# Tuning a minibinder against an anti-sigma factor antagonist

The target is an anti-sigma factor antagonist from Streptomycetaceae.

Target sequence: MTDSAAARFTTADRDSPAGPVVEVTGELDYDSAPGLRTVLHRALAVRPAPPKLVIDLGGLTFCDSTGLNALLQARIDAERQGTVVHLARPTPAVARVLEITGADQVFPVDPGPPAVVPDSPTT

Starting minibinder: MSERERRVREALEAVRRFAREGGDFEDFDDLFKIIESILIDFERHPEKYSPETRELVRRLTRYFREVLRKFMS

Every structure here is computed, and every statement about binding is a prediction from a modeled interface rather than a measurement.

## 1. M72L

For the M72L variant, binding to the target probably deteriorates. In the parent, meaning the best design so far, M72 on binder helix 3 rests against target L72, R75, I76 and V106 and makes a backbone hydrogen bond to R75. Leucine is also hydrophobic, but it is shorter and branched, so it may fit this patch less well. The variant cannot be placed reliably on the target, which leaves its contacts unknown.

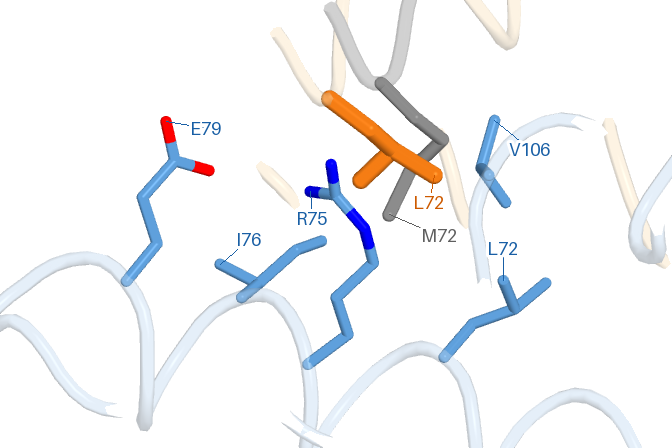
M72L, with the old side chain in gray, the new one in orange, and target L72, R75, I76, E79 and V106 in blue. Only one of the repeated predictions is pictured each time, with dashes for its possible hydrogen bonds; the discussion ignores those that don't recur across predictions.

## 2. R65Y

The R65Y mutant should bind the target far less avidly than the parent. R65, on binder helix 3, hydrogen bonds to the backbone of target E99 and lies against the target loop residue G102. No dependable arrangement emerges with tyrosine, whose rigid ring probably cannot reach that backbone as the long, flexible arginine does.

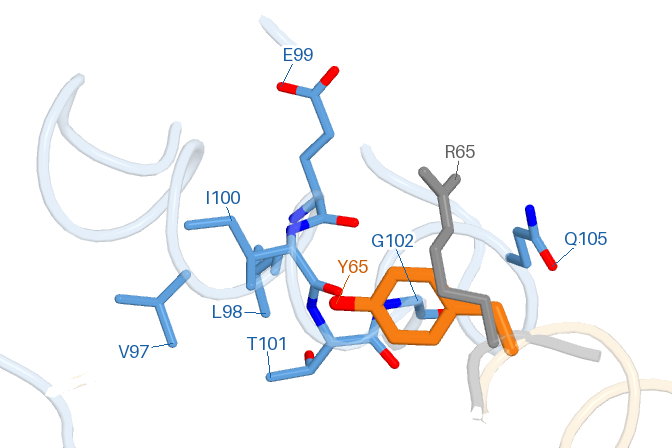
R65Y laid onto the parent's pose, near target E99, I100, T101 and G102.

## 3. F32D

Against the parent, F32D likely loses heavily on binding. F32 projects from binder helix 2 to meet target L68, N69, L72 and T101. How the variant would sit is uncertain, but aspartate presumably gives up the ring's packing and brings a negative charge against a partly nonpolar surface.

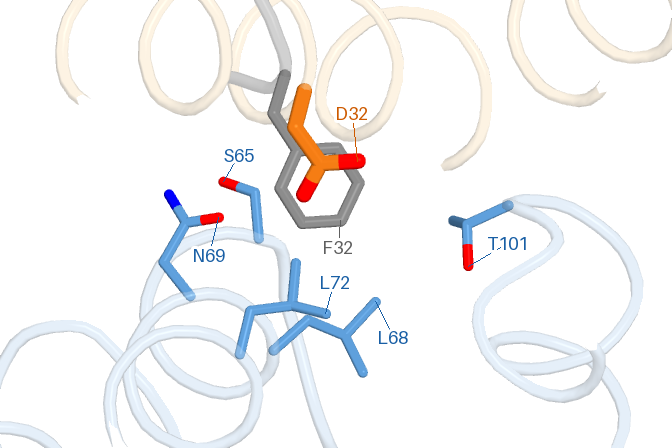
F32D overlaid on the parent's pose, with target S65, L68, N69, L72 and T101.

## 4. L39M and M72D

With L39M and M72D together, binding probably deteriorates sharply. In the parent, L39 on helix 2 touches target I100, while M72 covers the patch around target I76 and V106. Neither new side chain can be located with confidence, and this design alone cannot tell us which substitution does the damage.

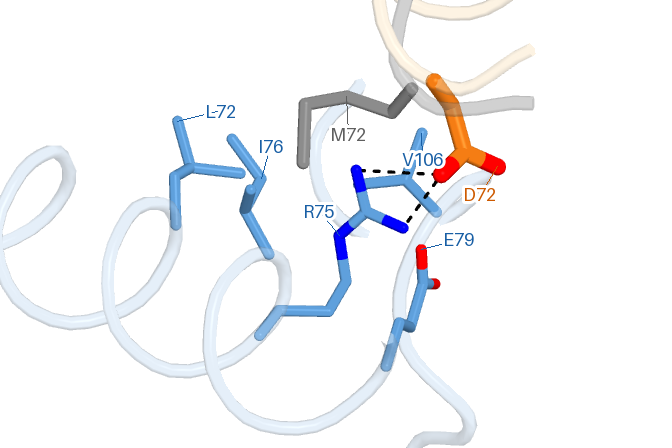
The M72D substitution beside target L72, R75, I76, E79 and V106.

## 5. M72D

The M72D single mutant should bind much less avidly than the parent, which is still the starting design. This substitution is therefore enough for a large predicted loss, and the effect of L39M remains unknown. The bound arrangement is again unresolved, but a short, charged side chain seems an even poorer match than leucine for the mostly hydrophobic patch that methionine covers.

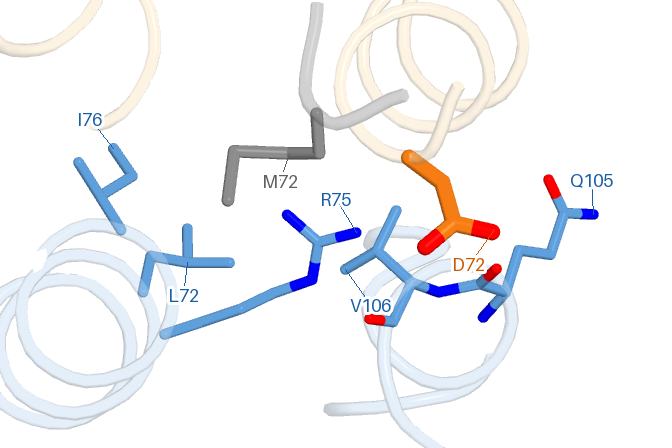
M72D laid onto the parent's pose, among target L72, R75, I76, Q105 and V106.

## 6. D29E

Against the parent, D29E likely wins on binding. D29, on binder helix 2, hydrogen bonds to target N69. Glutamate keeps the charge and adds a methylene group, and it now leans on N69 while forming a salt bridge with target R37. The extra reach plausibly explains the gain, and D29E is carried forward into the new parent.

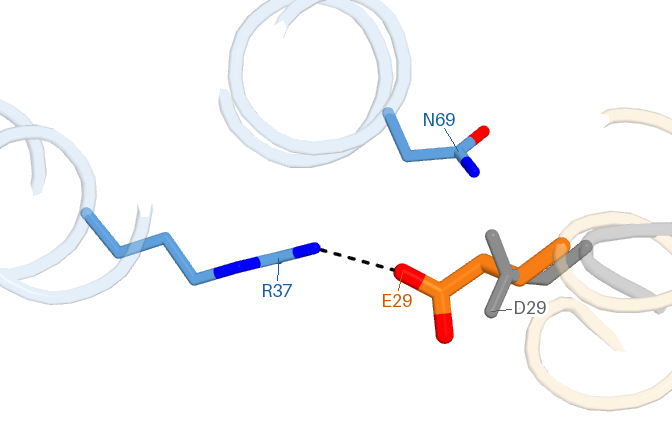
D29E with target R37 and N69.

## 7. L68F

For the L68F variant, binding probably weakens. Binder L68, on helix 3, contacts target L72, G102 and V106. Phenylalanine keeps these and adds target T101 and A103. Elsewhere, binder R65 gains a salt bridge to target D104 and a backbone hydrogen bond to target Q105, while binder E43 leaves target R96. The contacts do not readily explain the loss, and the parent keeps its leucine.

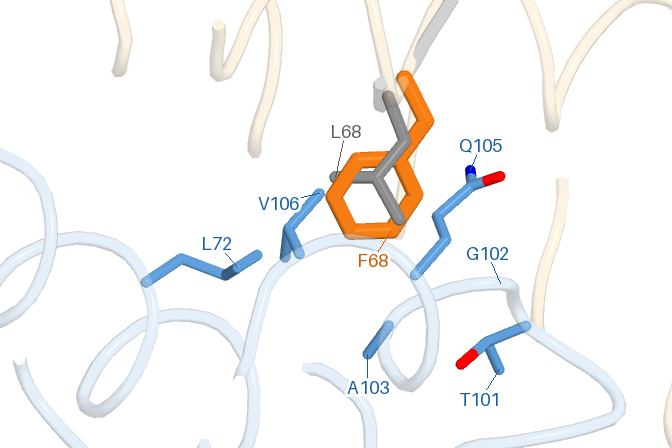
L68F among target L72, T101, G102, A103, Q105 and V106.

## 8. F32H

The F32H mutant should bind the target far more avidly than the parent. Histidine stays against target L68 and N69, trades target L72 and T101 for S65, and adds a hydrogen bond to N69. A compact ring that can both pack and hydrogen bond appears to suit this partly polar spot.

The predicted gain survives some apparent costs. Binder E36 comes close to the like-charged target D64, and binder L39, E43 and L68 lose their packing against target I100, R96 and V106, respectively. F32H joins D29E in the parent.

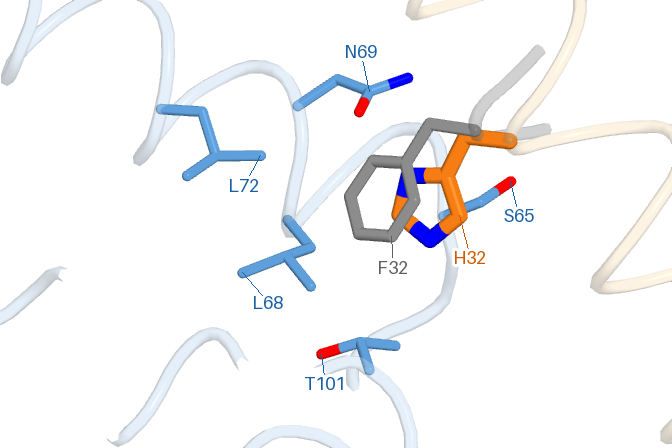
F32H with target S65, L68, N69, L72 and T101.

## 9. I35F and T61I

Against the parent, the combination of I35F and T61I likely wins on binding. On binder helix 2, I35 has no consistent target contact, whereas F35 grazes target I100 and T101. On helix 3, T61 only brushes target I100, whereas I61 settles against it. Better hydrophobic cover for I100 is a reasonable explanation, though neither substitution is tested alone. Both are carried forward.

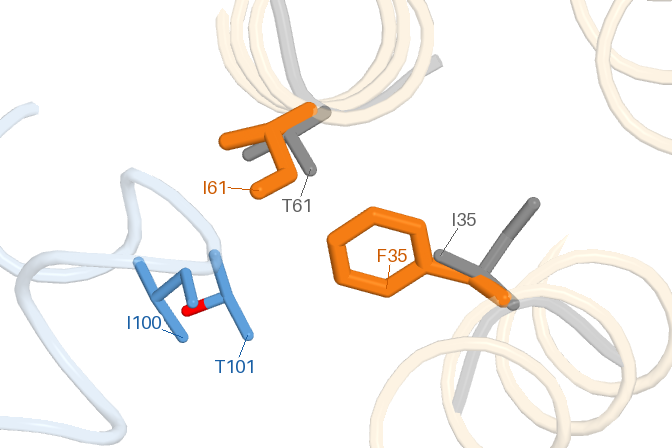
I35F and T61I beside target I100 and T101.

## 10. E36S

For the E36S variant, binding probably deteriorates. E36, on binder helix 2, lies along target D64 and S65 and hydrogen bonds to both the backbone and the side chain of S65. Serine removes the negative charge next to D64 but keeps only a glancing contact with S65. The hydrogen bonds and packing seem to be worth more than the repulsion costs, and E36 stays.

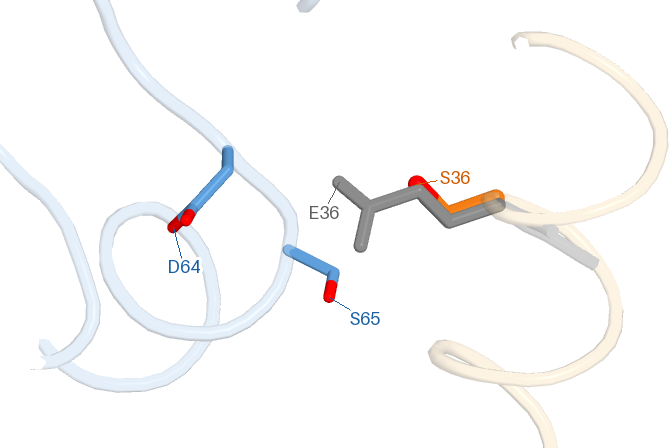
E36S next to target D64 and S65.

## 11. F28T

The F28T mutant should bind far less avidly than the parent. F28, on binder helix 2, rests on target L72, while threonine hydrogen bonds to target N69 instead. Binder L68 also loses its hold on target L72, T101 and A103.

New contacts appear between binder F35 and target T101 and between binder R69 and target Q105, along with a salt bridge from binder R65 to target D104. They apparently cannot replace the hydrophobic packing around target L72, and the parent keeps F28.

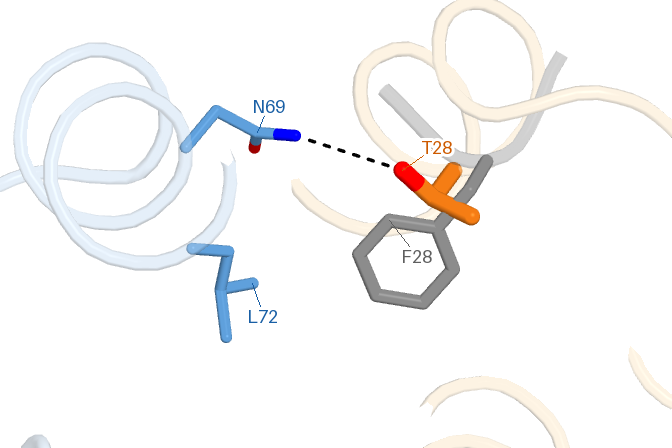
F28T with target N69 and L72.

## 12. H32R

Against the parent, H32R likely loses by a wide margin on binding. Arginine still hydrogen bonds to target N69, but it exchanges histidine's contacts with target S65 and L68 for L72. Binder F28 loses target L72, binder E29 loses its salt bridge to target R37, and binder L68 loses target T101.

Binder F35 gains packing against target T101 and binder R65 reaches target D104 and Q105, seemingly to little avail. A long, charged side chain at position 32 may unsettle its neighbors even while preserving the hydrogen bond. H32 stays.

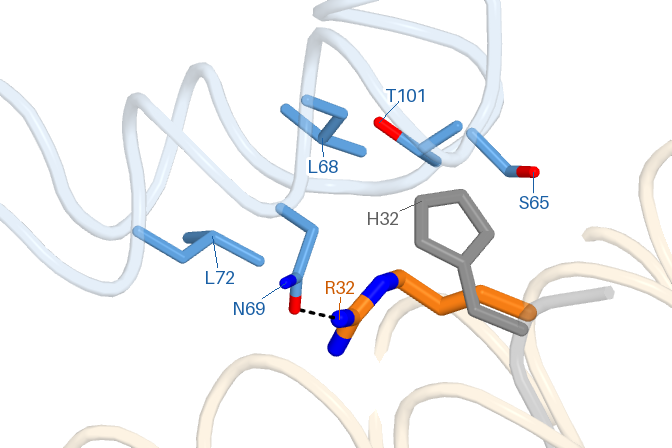
H32R among target S65, L68, N69, L72 and T101.

## 13. R59Q

For the R59Q variant, binding probably persists about unchanged. Position 59 is on binder helix 3, and neither arginine nor glutamine makes lasting contact with the target, which likely explains why removing the charge matters so little. The substitution is not carried forward.

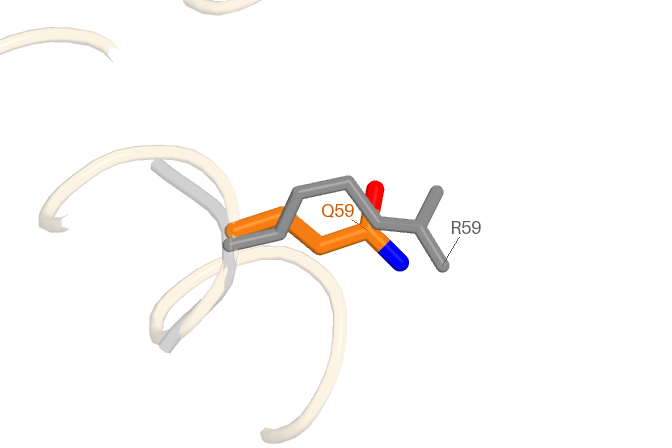
R59Q, with no target residue near enough to be drawn.

## 14. L68Y and M72Q

The mutant carrying L68Y and M72Q should bind much less avidly than the parent. On helix 3, binder L68 contacts target L72, T101, G102 and A103, and binder M72 covers the adjoining patch. The variant has no trustworthy placement on the target. Adding polar groups to this largely nonpolar area may be the problem, but the two effects cannot be separated. Neither substitution is kept.

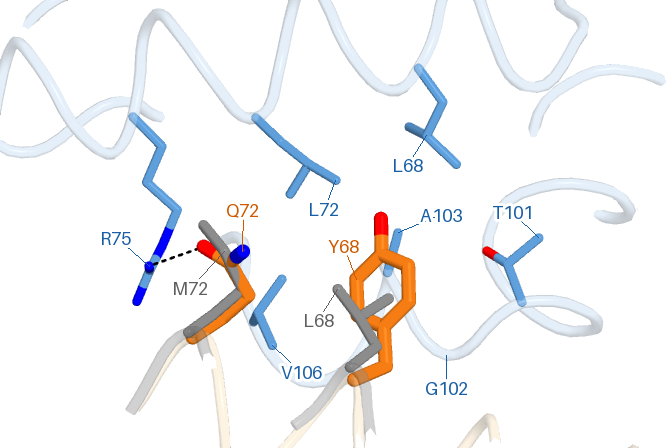
L68Y and M72Q near target L68, L72, R75, T101, G102, A103 and V106.

## 15. E29Y and E43D

Against the parent, E29Y with E43D likely loses on binding. Both sit on binder helix 2. Y29 contacts target T66 and N69 and hydrogen bonds to T66, but the salt bridge to target R37 is gone. D43 gives up the faint contact that E43 has with target R96. Meanwhile, binder L68 gains target V106 and loses target L72 and G102. The missing salt bridge is a plausible cause, though the pairing leaves that unproven. The parent is unchanged.

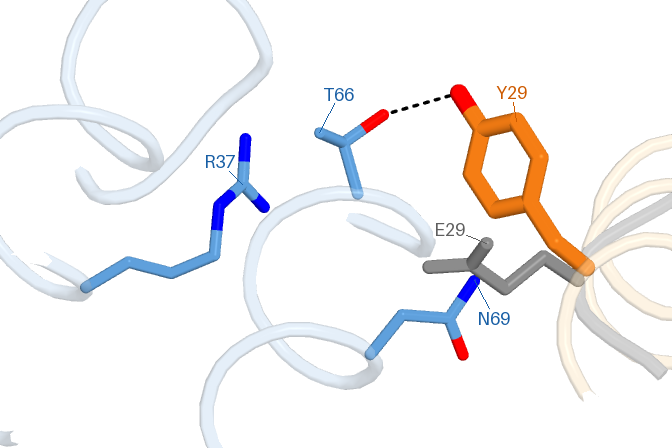
The E29Y substitution with target R37, T66 and N69.

## 16. H32F and L68F

With H32F and L68F together, binding probably deteriorates sharply. Binder F32 touches target S65, L68, N69 and T101 but cannot make histidine's hydrogen bond to N69. Binder F68 adds target V106 to leucine's contacts. Binder F35 and R69 gain packing against target T101 and Q105, respectively, while binder F28 loses target L72.

Designs 7 and 8 favor leucine and histidine over phenylalanine at these positions, so both substitutions may contribute. Neither is kept.

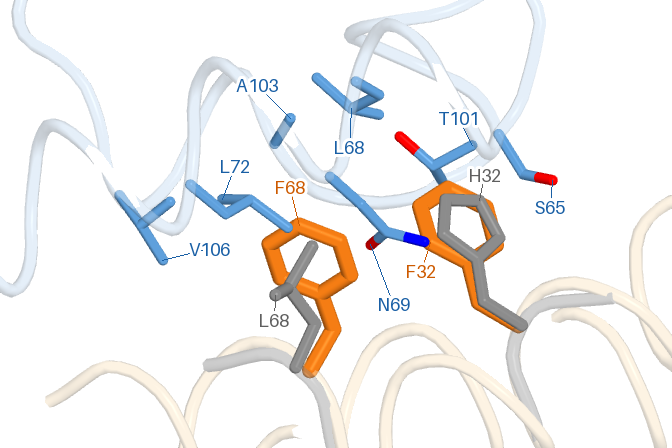
H32F and L68F among target S65, L68, N69, L72, T101, A103 and V106.

## The best design and what the target wants

Design 9 is the best of the series. It carries D29E, F32H, I35F and T61I, has a confidently modeled interface, and is predicted to bind far better than the starting design.

Final sequence: MSERERRVREALEAVRRFAREGGDFEDFEDLHKIFESILIDFERHPEKYSPETRELVRRLIRYFREVLRKFMS

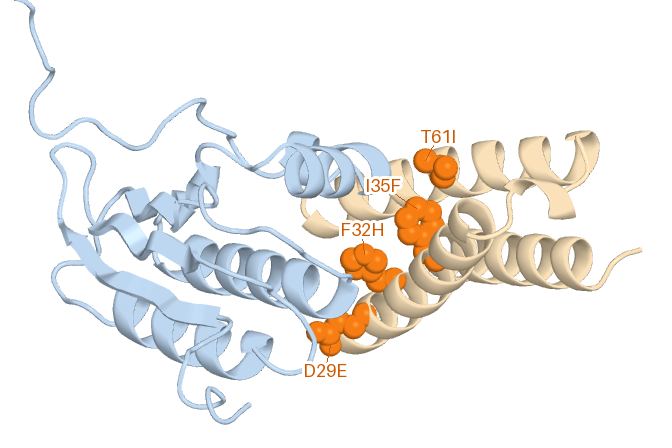
The whole final complex, with the target in pale blue, the binder in pale orange, and the side chains changed by D29E, F32H, I35F and T61I as orange spheres.

The predictions favor hydrophobic cover for the target surface around L72 and I76, supplied by binder F25, F28, L68 and M72. Shape appears to matter too: methionine is preferred to leucine at 72, and leucine to phenylalanine at 68. Nearby, binder L39, I61 and F64 cover target I100 and T101, with F35 at the edge, although their individual contributions are untested. Binder position 65 favors arginine, which reaches the backbone of target E99.

Along binder helix 2, the predictions favor polar side chains of suitable length. These are glutamate at 29 to reach target R37, histidine at 32 to pack against and hydrogen bond with target N69, and glutamate at 36 to hydrogen bond with target S65.

They argue against aspartate or arginine at binder position 32, aspartate at 72, tyrosine at 65, and small polar replacements at 28 or 36. They also caution against judging a design by added contacts alone, since several variants gain new ones and are still expected to bind less well.